# Side-chain chemistry of a minibinder against a methyl-accepting transducer domain

A long helical surface poses an awkward chemical problem: its nonpolar side chains lie among amides, hydroxyls and charges, so a binder must cover the former without stranding the latter. The target here was a methyl-accepting transducer domain-containing protein from Clostridium kluyveri, and the binder was a 94-residue, two-helix minibinder. All structures were computer models, and effects on binding were predicted from them rather than measured.

Target sequence: MAQKNVIDSNKINAEVNENTEQSNKLFLMIENSINDMLTNVDILTEKINQVELNKNSVIQAIRNISDISQESSAGSQQLAASVEEQNNSIEAINENMQELKNIYVELNNIINRFNL

Starting binder: SEEARELFKEAFDALDRVERALDRIEENTEKIIKVLNKQIEELEKQGKDEEAERLKEIVKELRESAKKQLKEAREAVEKIKENAEEAEELIDKA

In silico complex, binder last:
């Protein structure tokens, strides 16, 4: 009776210690995964900004075509109409970029609410 | 916990919206390229070969950079999804 109670108490203590170590390991792994999410959200923002830089070359091309299209020939009128179509597509890209910036802020807020 | 599951659902929904916005950027980039190709043809008809060649360079650079940049952004989305799935599974174990 007394020897069995000592053995049972030692087994329970060993199980509590092992469970505590497993819990600490799990919490560290959770923290690491969440920090990786923050890192990859920042990387996503960098890649999004690279798309915005390519837009400047297209805008300059549009300005050059606009200068050419000031002639009053039928071909120059087709060039002028196509400039407006390109401006609409660029405006749509600007709206998509603003949406991505808003989602970036939202993702950061979501991740920060995990209360690590 | 139930609060953590709600936060992960919000994160996955936000990541889906990122993917849809990237798809729309790709679609509008292709529209720009399509119009640039029409402008190249019209400039060639006008004998303005130097301007047409400049637009061909812009089309080539835009297509290559958009393909690379969109691929890298989509890969970052997938890594965030993988991190979120791993964190969600670990929290369910705790």
């Amino acid at each position: 009776m007394a020897q069995k109670n000592v053995i049972d108490s030692n087994k329970i203590n060993a199980e509590v210690n092992e469970n505590t170590e497993q819990s600490n390991k799990l919490f560290l792994m959770i923290e690491n995964s969440i920090n990786d999410m923050l890192t990859n959200v920042d990387i996503l923002t960098e890649k999004i900004n690279q798309v915005e830089l390519n837009k400047n070359s297209v805008i300059q091309a549009i300005r050059n075509i606009s200068d050419i299209s000031q002639e009053s020939s039928a071909g120059s009128q087709q060039l002028a109409a196509s400039v407006e179509e390109q401006n609409n597509s660029i405006e749509a890209i600007n709206e998509n970029m603003q949406e991505l910036k808003n989602i970036y802020v939202e993702l950061n807020n979501i991740i920060n609410r995990f209360n690590l | 916990s139930e609060e953590a599951r709600e936060l992960f659902k919000e994160a996955f929904d936000a990541l889906d919206r990122v993917e849809r916005a990237l798809d729309r950027i790709e679609e509008n980039t292709e529209k720009i390229i399509k119009v640039l190709n029409k402008q190249i043809e019209e400039l060639e008809k006008q004998g303005k070969d130097e301007e047409a060649e400049r637009l061909k360079e812009i089309v080539k650079e835009l297509r290559e950079s958009a393909k690379k940049q969109l691929k890298e952004a989509r890969e970052a989305v997938e890594k965030i999804k993988e991190n979120a799935e791993e964190a969600e599974e670990l929290i369910d174990k705790a």

Each design was made from, and compared with, the best so far, called the template. Edited positions belong to the binder; the residues they contact belong to the target.

## The middle of helix 2 and its partner helix

Design 1 combined Q46E+A73K. Gln46 had grazed Ile68 and Leu79, and Ala73 had grazed Leu44 and Lys47. Predicted binding was greatly reduced. No reliable pose emerged, so repulsion between the new lysine and target Lys47 remained a conjecture.

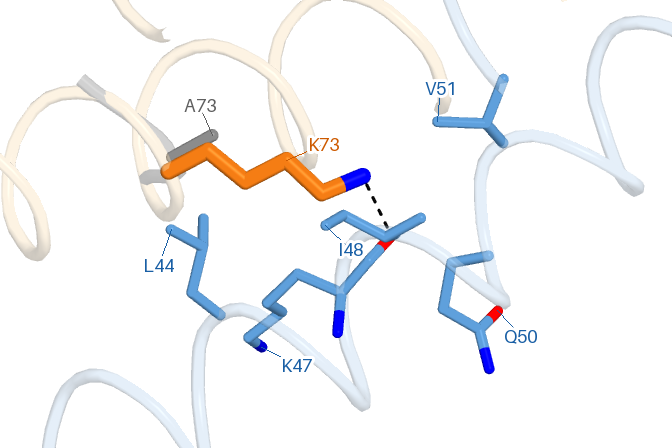
A73K near target Leu44 and Lys47, with the old side chain gray, the new one orange and target residues blue. Throughout, dashed lines are the polar contacts of just the one model drawn; only those that persist from model to model count as bonds in the text.

In design 2, E10I+L22D+Q69I, Glu10 had formed a salt bridge with Arg113, Leu22 had brushed Leu100, and Gln69 had hydrogen-bonded to Asn54. Computed binding went down. The pose was uncertain, but isoleucine could have supplied neither polar interaction.

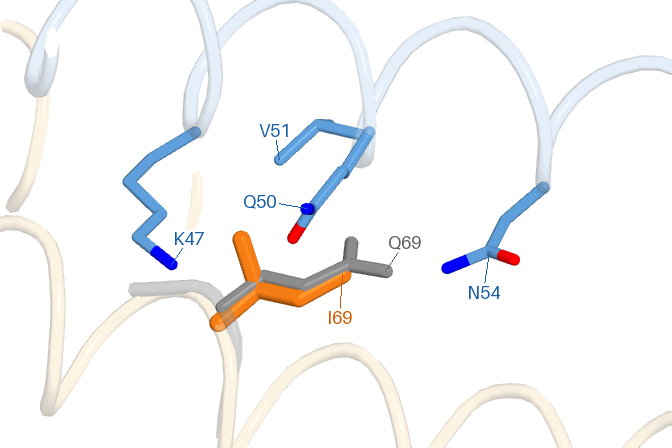
Q69I, laid onto the template's pose, near target Gln50, Val51 and Asn54.

Design 3 carried V18I+A66N+N83S. Val18 had rested on Leu100 and Ile103, Asn83 on Asp36 and Met37, and Ala66 had no steady partner. It was predicted to bind far more tightly and became the template. The binder shifted, moving its Leu7 from Phe114 to Ile103. Ile18 reached Leu44, Ile93 and Asn96, Asn66 hydrogen-bonded to Asn54, and Ser83 retained Met37. Fuller packing and the amide pairing may both have helped.

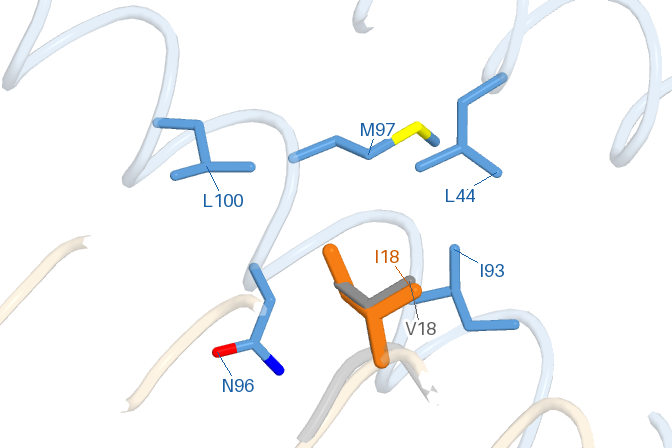
V18I near target Leu44, Ile93 and Asn96, with the old binder laid onto the new pose.

## Helix 1 along the target's C-terminal helix

Design 4 introduced A14V+R54K+I80A. Ala14 had sat against Asn96 and Leu100, Arg54 had no lasting contact, and Ile80 had covered Met37, Asn40 and Val41. The modelled interface deteriorated sharply. Val14 lay over Ile103 and Leu107 instead, and Ala80 hardly reached the target, suggesting crowding at one site and lost packing at the other.

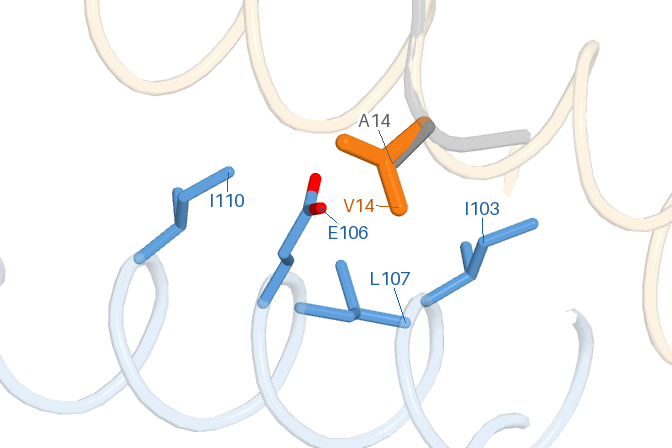
A14V near target Ile103 and Leu107, with the old binder laid onto the new pose.

Design 5, F8G+R24E, replaced a ring lying on Leu107 and an arginine skimming Ser89 and Ala92. Computed binding fell steeply. Glu24 hydrogen-bonded to Ser89, but Gly8 lost steady contact. Glycine offers no side chain to bury and destabilizes helices, making it the likelier cause.

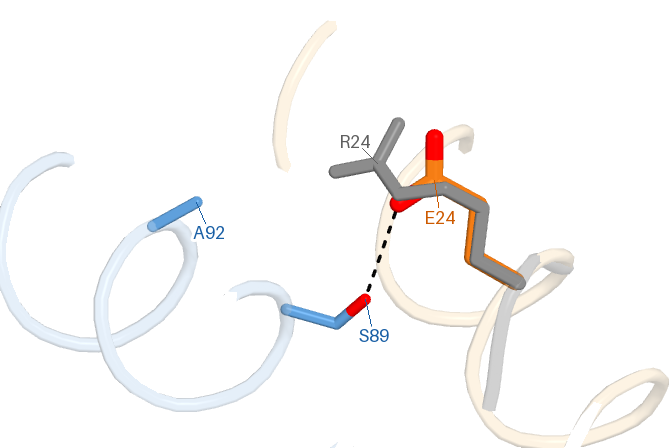
R24E near target Ser89 and Ala92.

In design 6, L7F+E10L+E72I, Leu7 had contacted Ile103, Glu106 and Leu107, Glu10 had lain near the like-charged Glu99, and Glu72 had paired with Lys47. The edits were predicted to weaken binding. Phe7 added Ile110 and Leu10 removed the repulsion, but these gains perhaps could not repay the salt bridge lost with Ile72.

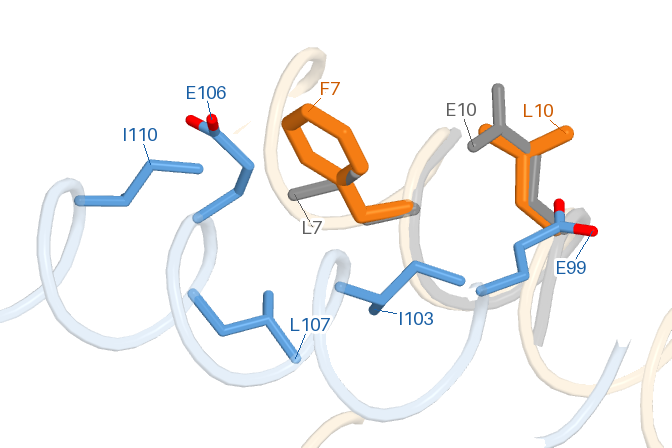
L7F+E10L near target Glu99, Ile103, Leu107 and Ile110.

Design 7, A14V+A73L+S83L, enlarged three small residues: Ala14 on Asn96 and Leu100, Ala73 close to Leu44 and Lys47, and Ser83 on Met37. It was predicted to bind much more weakly. All three gained partners, including Glu99, Ile48 and Asp36 respectively, yet binder Ile18 lost Leu44. The added bulk may have wedged the helices apart.

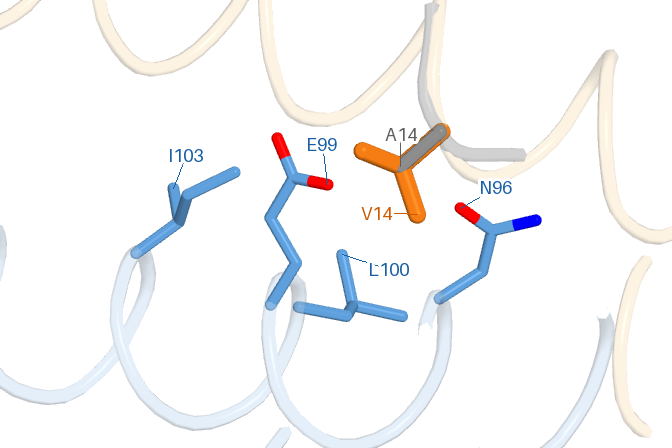
A14V near target Asn96, Glu99 and Leu100.

## Helix 2 and the turn between the helices

In design 8, E51K+Q69N, Glu51 had leaned on Ile68 and Gln69 on Gln50. Predicted binding was essentially unchanged, and the template stayed. Lys51 only skimmed the target, while Asn69 kept Gln50, suggesting that a shorter amide sufficed.

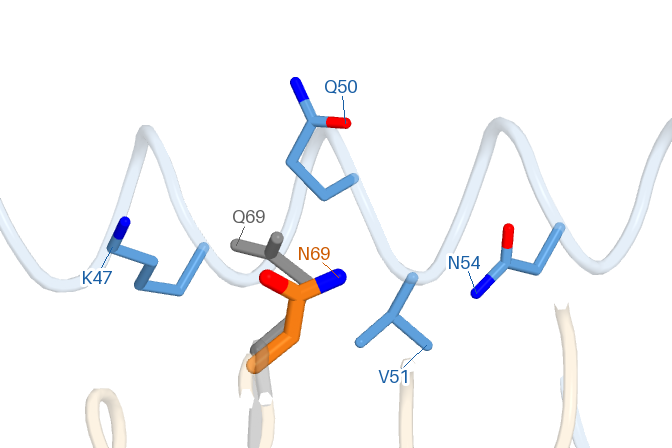
Q69N near target Gln50 and Asn54.

Design 9 made E42W+A87E+I91T. Glu42 had been near Glu71, Ala87 had lightly touched Ser33 and Ile34, and Ile91 had covered Ile30. The modelled interface deteriorated markedly. In a shifted pose, Trp42 spread over Ile68 and Leu79, Thr91 lost contact, and Glu87 lay among Ile30, Ile34, Met37 and Phe114, probably a costly setting for a charge.

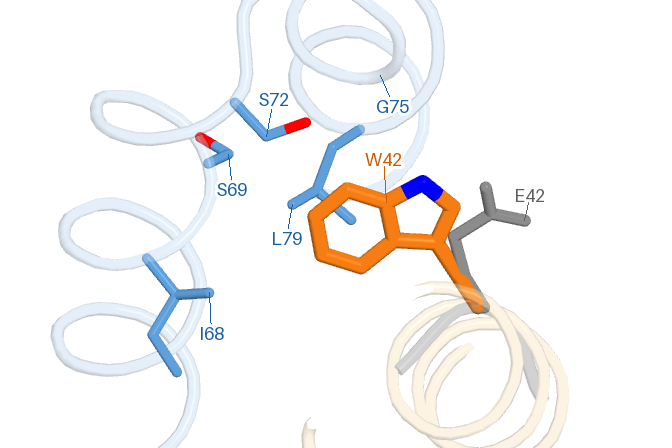
E42W near target Ile68, Gly75 and Leu79, with the old binder laid onto the new pose.

In design 10, A76E+A87V+K93M, Ala76 had rested on Leu44, while Ala87 had only brushed Ser33 and Ile34, and Lys93 Leu26. Predicted binding was much reduced. Glu76 pressed against Ile43 and Leu44, Val87 added Met37, and Met93 remained peripheral. A carboxylate on nonpolar residues, or crowding at 87, could explain the loss.

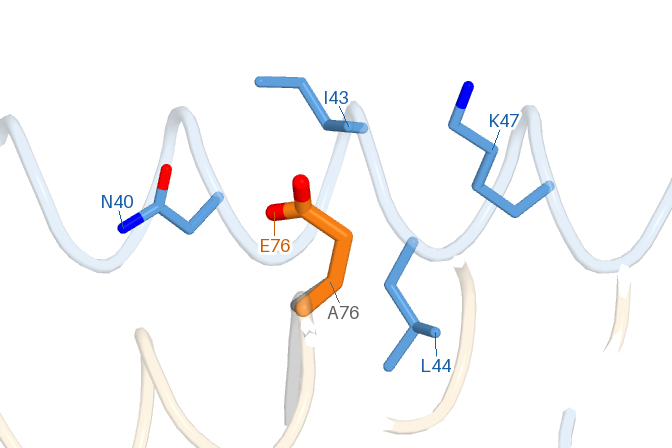
A76E near target Ile43 and Leu44.

## The central interface and its flanks

Design 11, A14V+N28D, altered the alanine on Asn96 and Leu100 and an asparagine on Glu85. Computed binding went down substantially. The binder slid back toward its starting position, with Val14 on Ile103 and Leu107 and Asp28 on Ile93. Every Val14 design had fared badly, suggesting little room there, although that edit was never made alone.

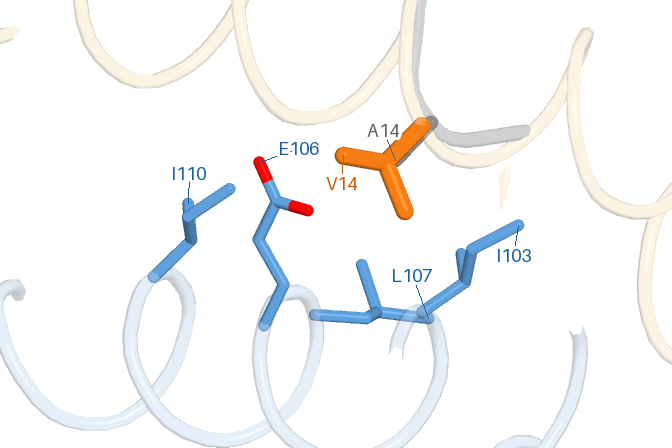
A14V near target Ile103, Glu106 and Leu107, with the old binder laid onto the new pose.

In design 12, Q39R+I91V, Gln39 had touched Ile65 and Ile91 had touched Ile30. Computed binding held about level, and neither edit was kept. Arg39 formed a salt bridge with Glu71, perhaps too exposed to matter, and Val91 preserved the nonpolar contact.

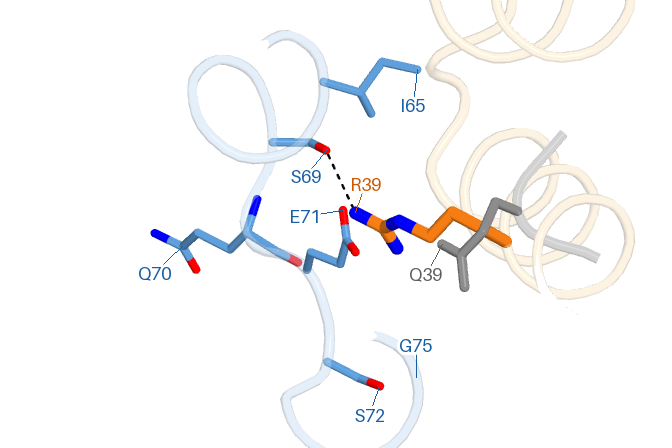
Q39R near target Ile65 and Glu71.

Design 13 paired I32L+I80A. Ile32 had spanned Val58, Leu79 and Ser82, and Ile80 had covered Met37, Asn40 and Val41. The pair was predicted to weaken binding greatly. Leu32 kept only Ser82 and Ala80 again fell short, so hydrophobic packing was probably lost at both sites.

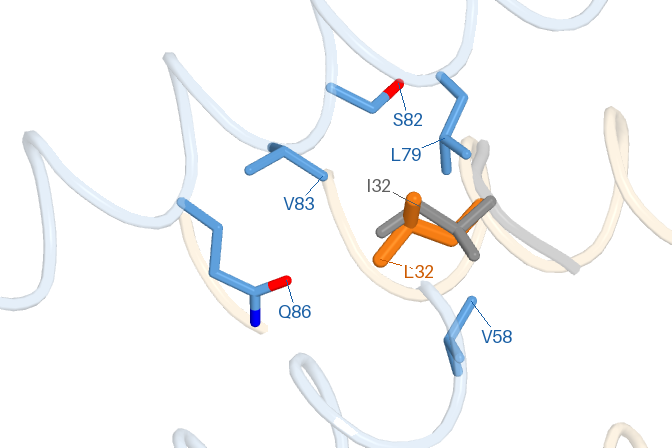
I32L near target Val58, Leu79 and Ser82.

In design 14, N28D+L62Y, Asn28 had lain on Glu85, and Leu62 on Asn54 and Val58. Predicted binding improved, and this became the template. Tyr62 kept both contacts and added a hydrogen bond to Gln86, while binder Leu36 gained Val58. Asp28 sat beside the like-charged Glu85, so the tyrosine seemed the likelier contributor, though it was not isolated.

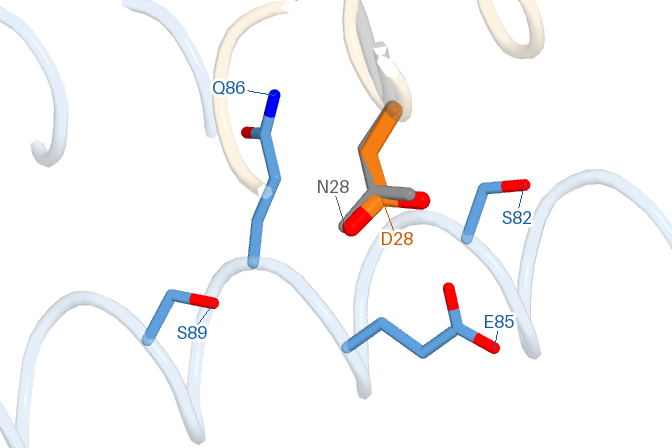
N28D near target Glu85 and Gln86.

Design 15 comprised R24H+S65L+I91L. Arg24 had hydrogen-bonded to Ser89 and Ser65 to Asn54, while Ile91 had covered Ile30. The modelled interface deteriorated severely. Leu91 added Phe114, but His24 scarcely reached Ser89 and Leu65 merely lay against Asn54. The loss of those hydrogen bonds was a plausible cause.

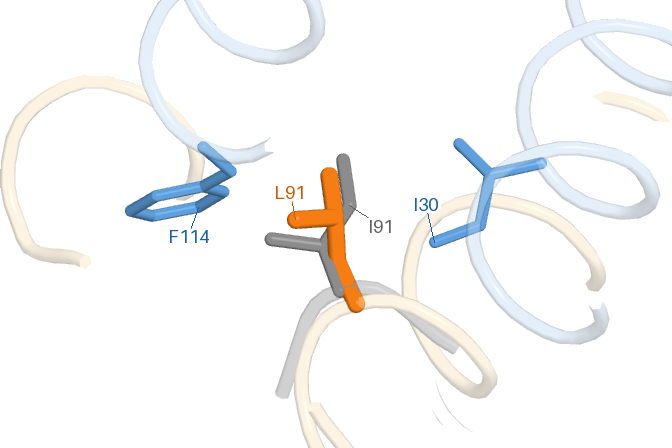
I91L near target Ile30 and Phe114.

In design 16, I25L+E51K, Ile25 had contacted Gln86 and Ser89, and Glu51 had contacted Ile68. Predicted binding was about the same, and the template was retained. Leu25 also reached Val51 and Ile90, and Lys51 paired with Asp67. These contacts did not explain the absence of a gain.

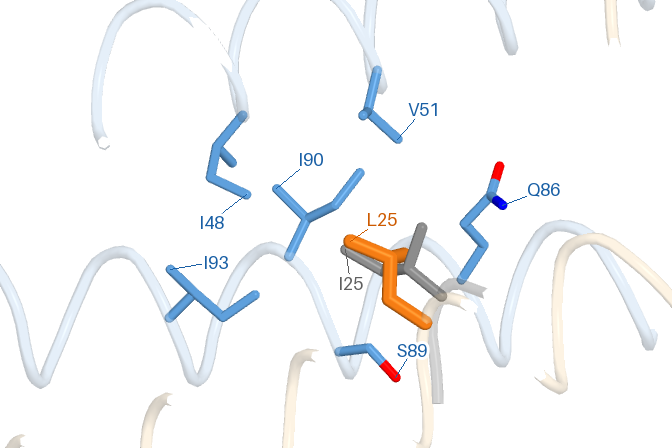
I25L near target Val51, Gln86, Ser89 and Ile90.

Design 17, A11V+I32L, changed an alanine on Ile103 and the isoleucine on Leu79, Ser82 and Val83. It was predicted to bind far more weakly. The binder again slipped toward its starting position, placing Val11 on Leu107 and Ile110, and Leu32 on Gln86, Ser89 and Ile90. Extra bulk at 11 or altered branching at 32 may have spoiled the fit.

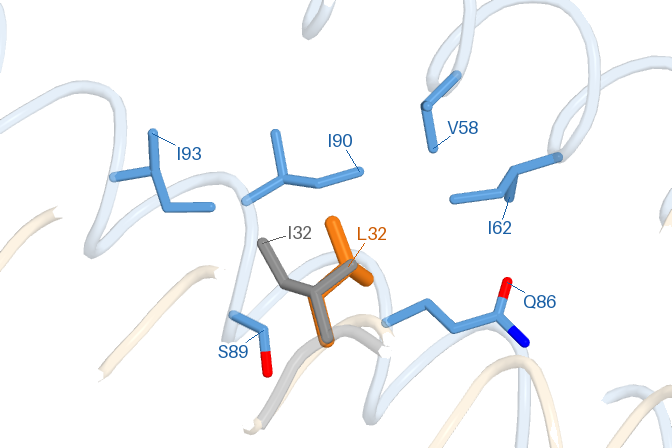
I32L near target Gln86, Ser89 and Ile90, with the old binder laid onto the new pose.

## The interface as a whole

Design 14 was the best overall, carrying V18I+N28D+L62Y+A66N+N83S. Its interface was modelled with confidence, and it was predicted to bind far more tightly than the starting binder.

Final binder: SEEARELFKEAFDALDRIERALDRIEEDTEKIIKVLNKQIEELEKQGKDEEAERLKEIVKEYRESNKKQLKEAREAVEKIKESAEEAEELIDKA

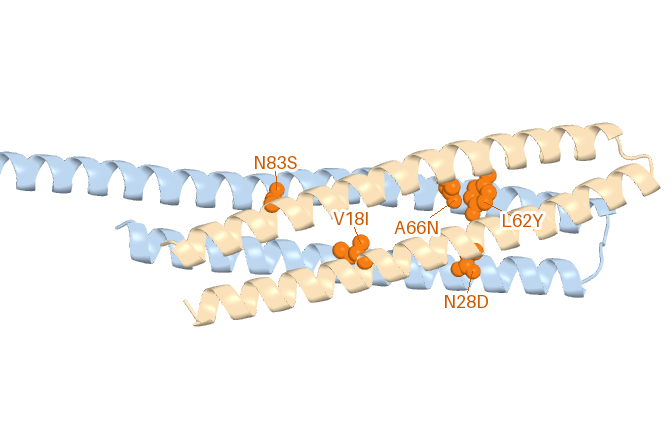
The final complex, with the target pale blue, the binder pale orange and side chains differing from the start as orange spheres.

Because edits came in groups, preferences at single positions remained inferences. The predictions favored substantial nonpolar side chains at binder positions 8, 18, 32 and 80, facing target Leu107, Leu44/Ile93, Leu79/Val83 and Met37/Val41 respectively, with isoleucine or valine at 91 over Ile30. They favored polar partners for polar target residues: Tyr62 for Gln86, Ser65 and Asn66 for Asn54, Arg24 for Ser89, and Glu72 for Lys47. Small side chains appeared best at binder positions 11, 14, 73, 76, 83 and 87, whereas 25, 39 and 51 tolerated the changes tried. The predictions argued against enlarging those small residues, trimming the nonpolar anchors, trading hydrogen bonds for bulk, or placing carboxylates on the target's hydrophobic patches.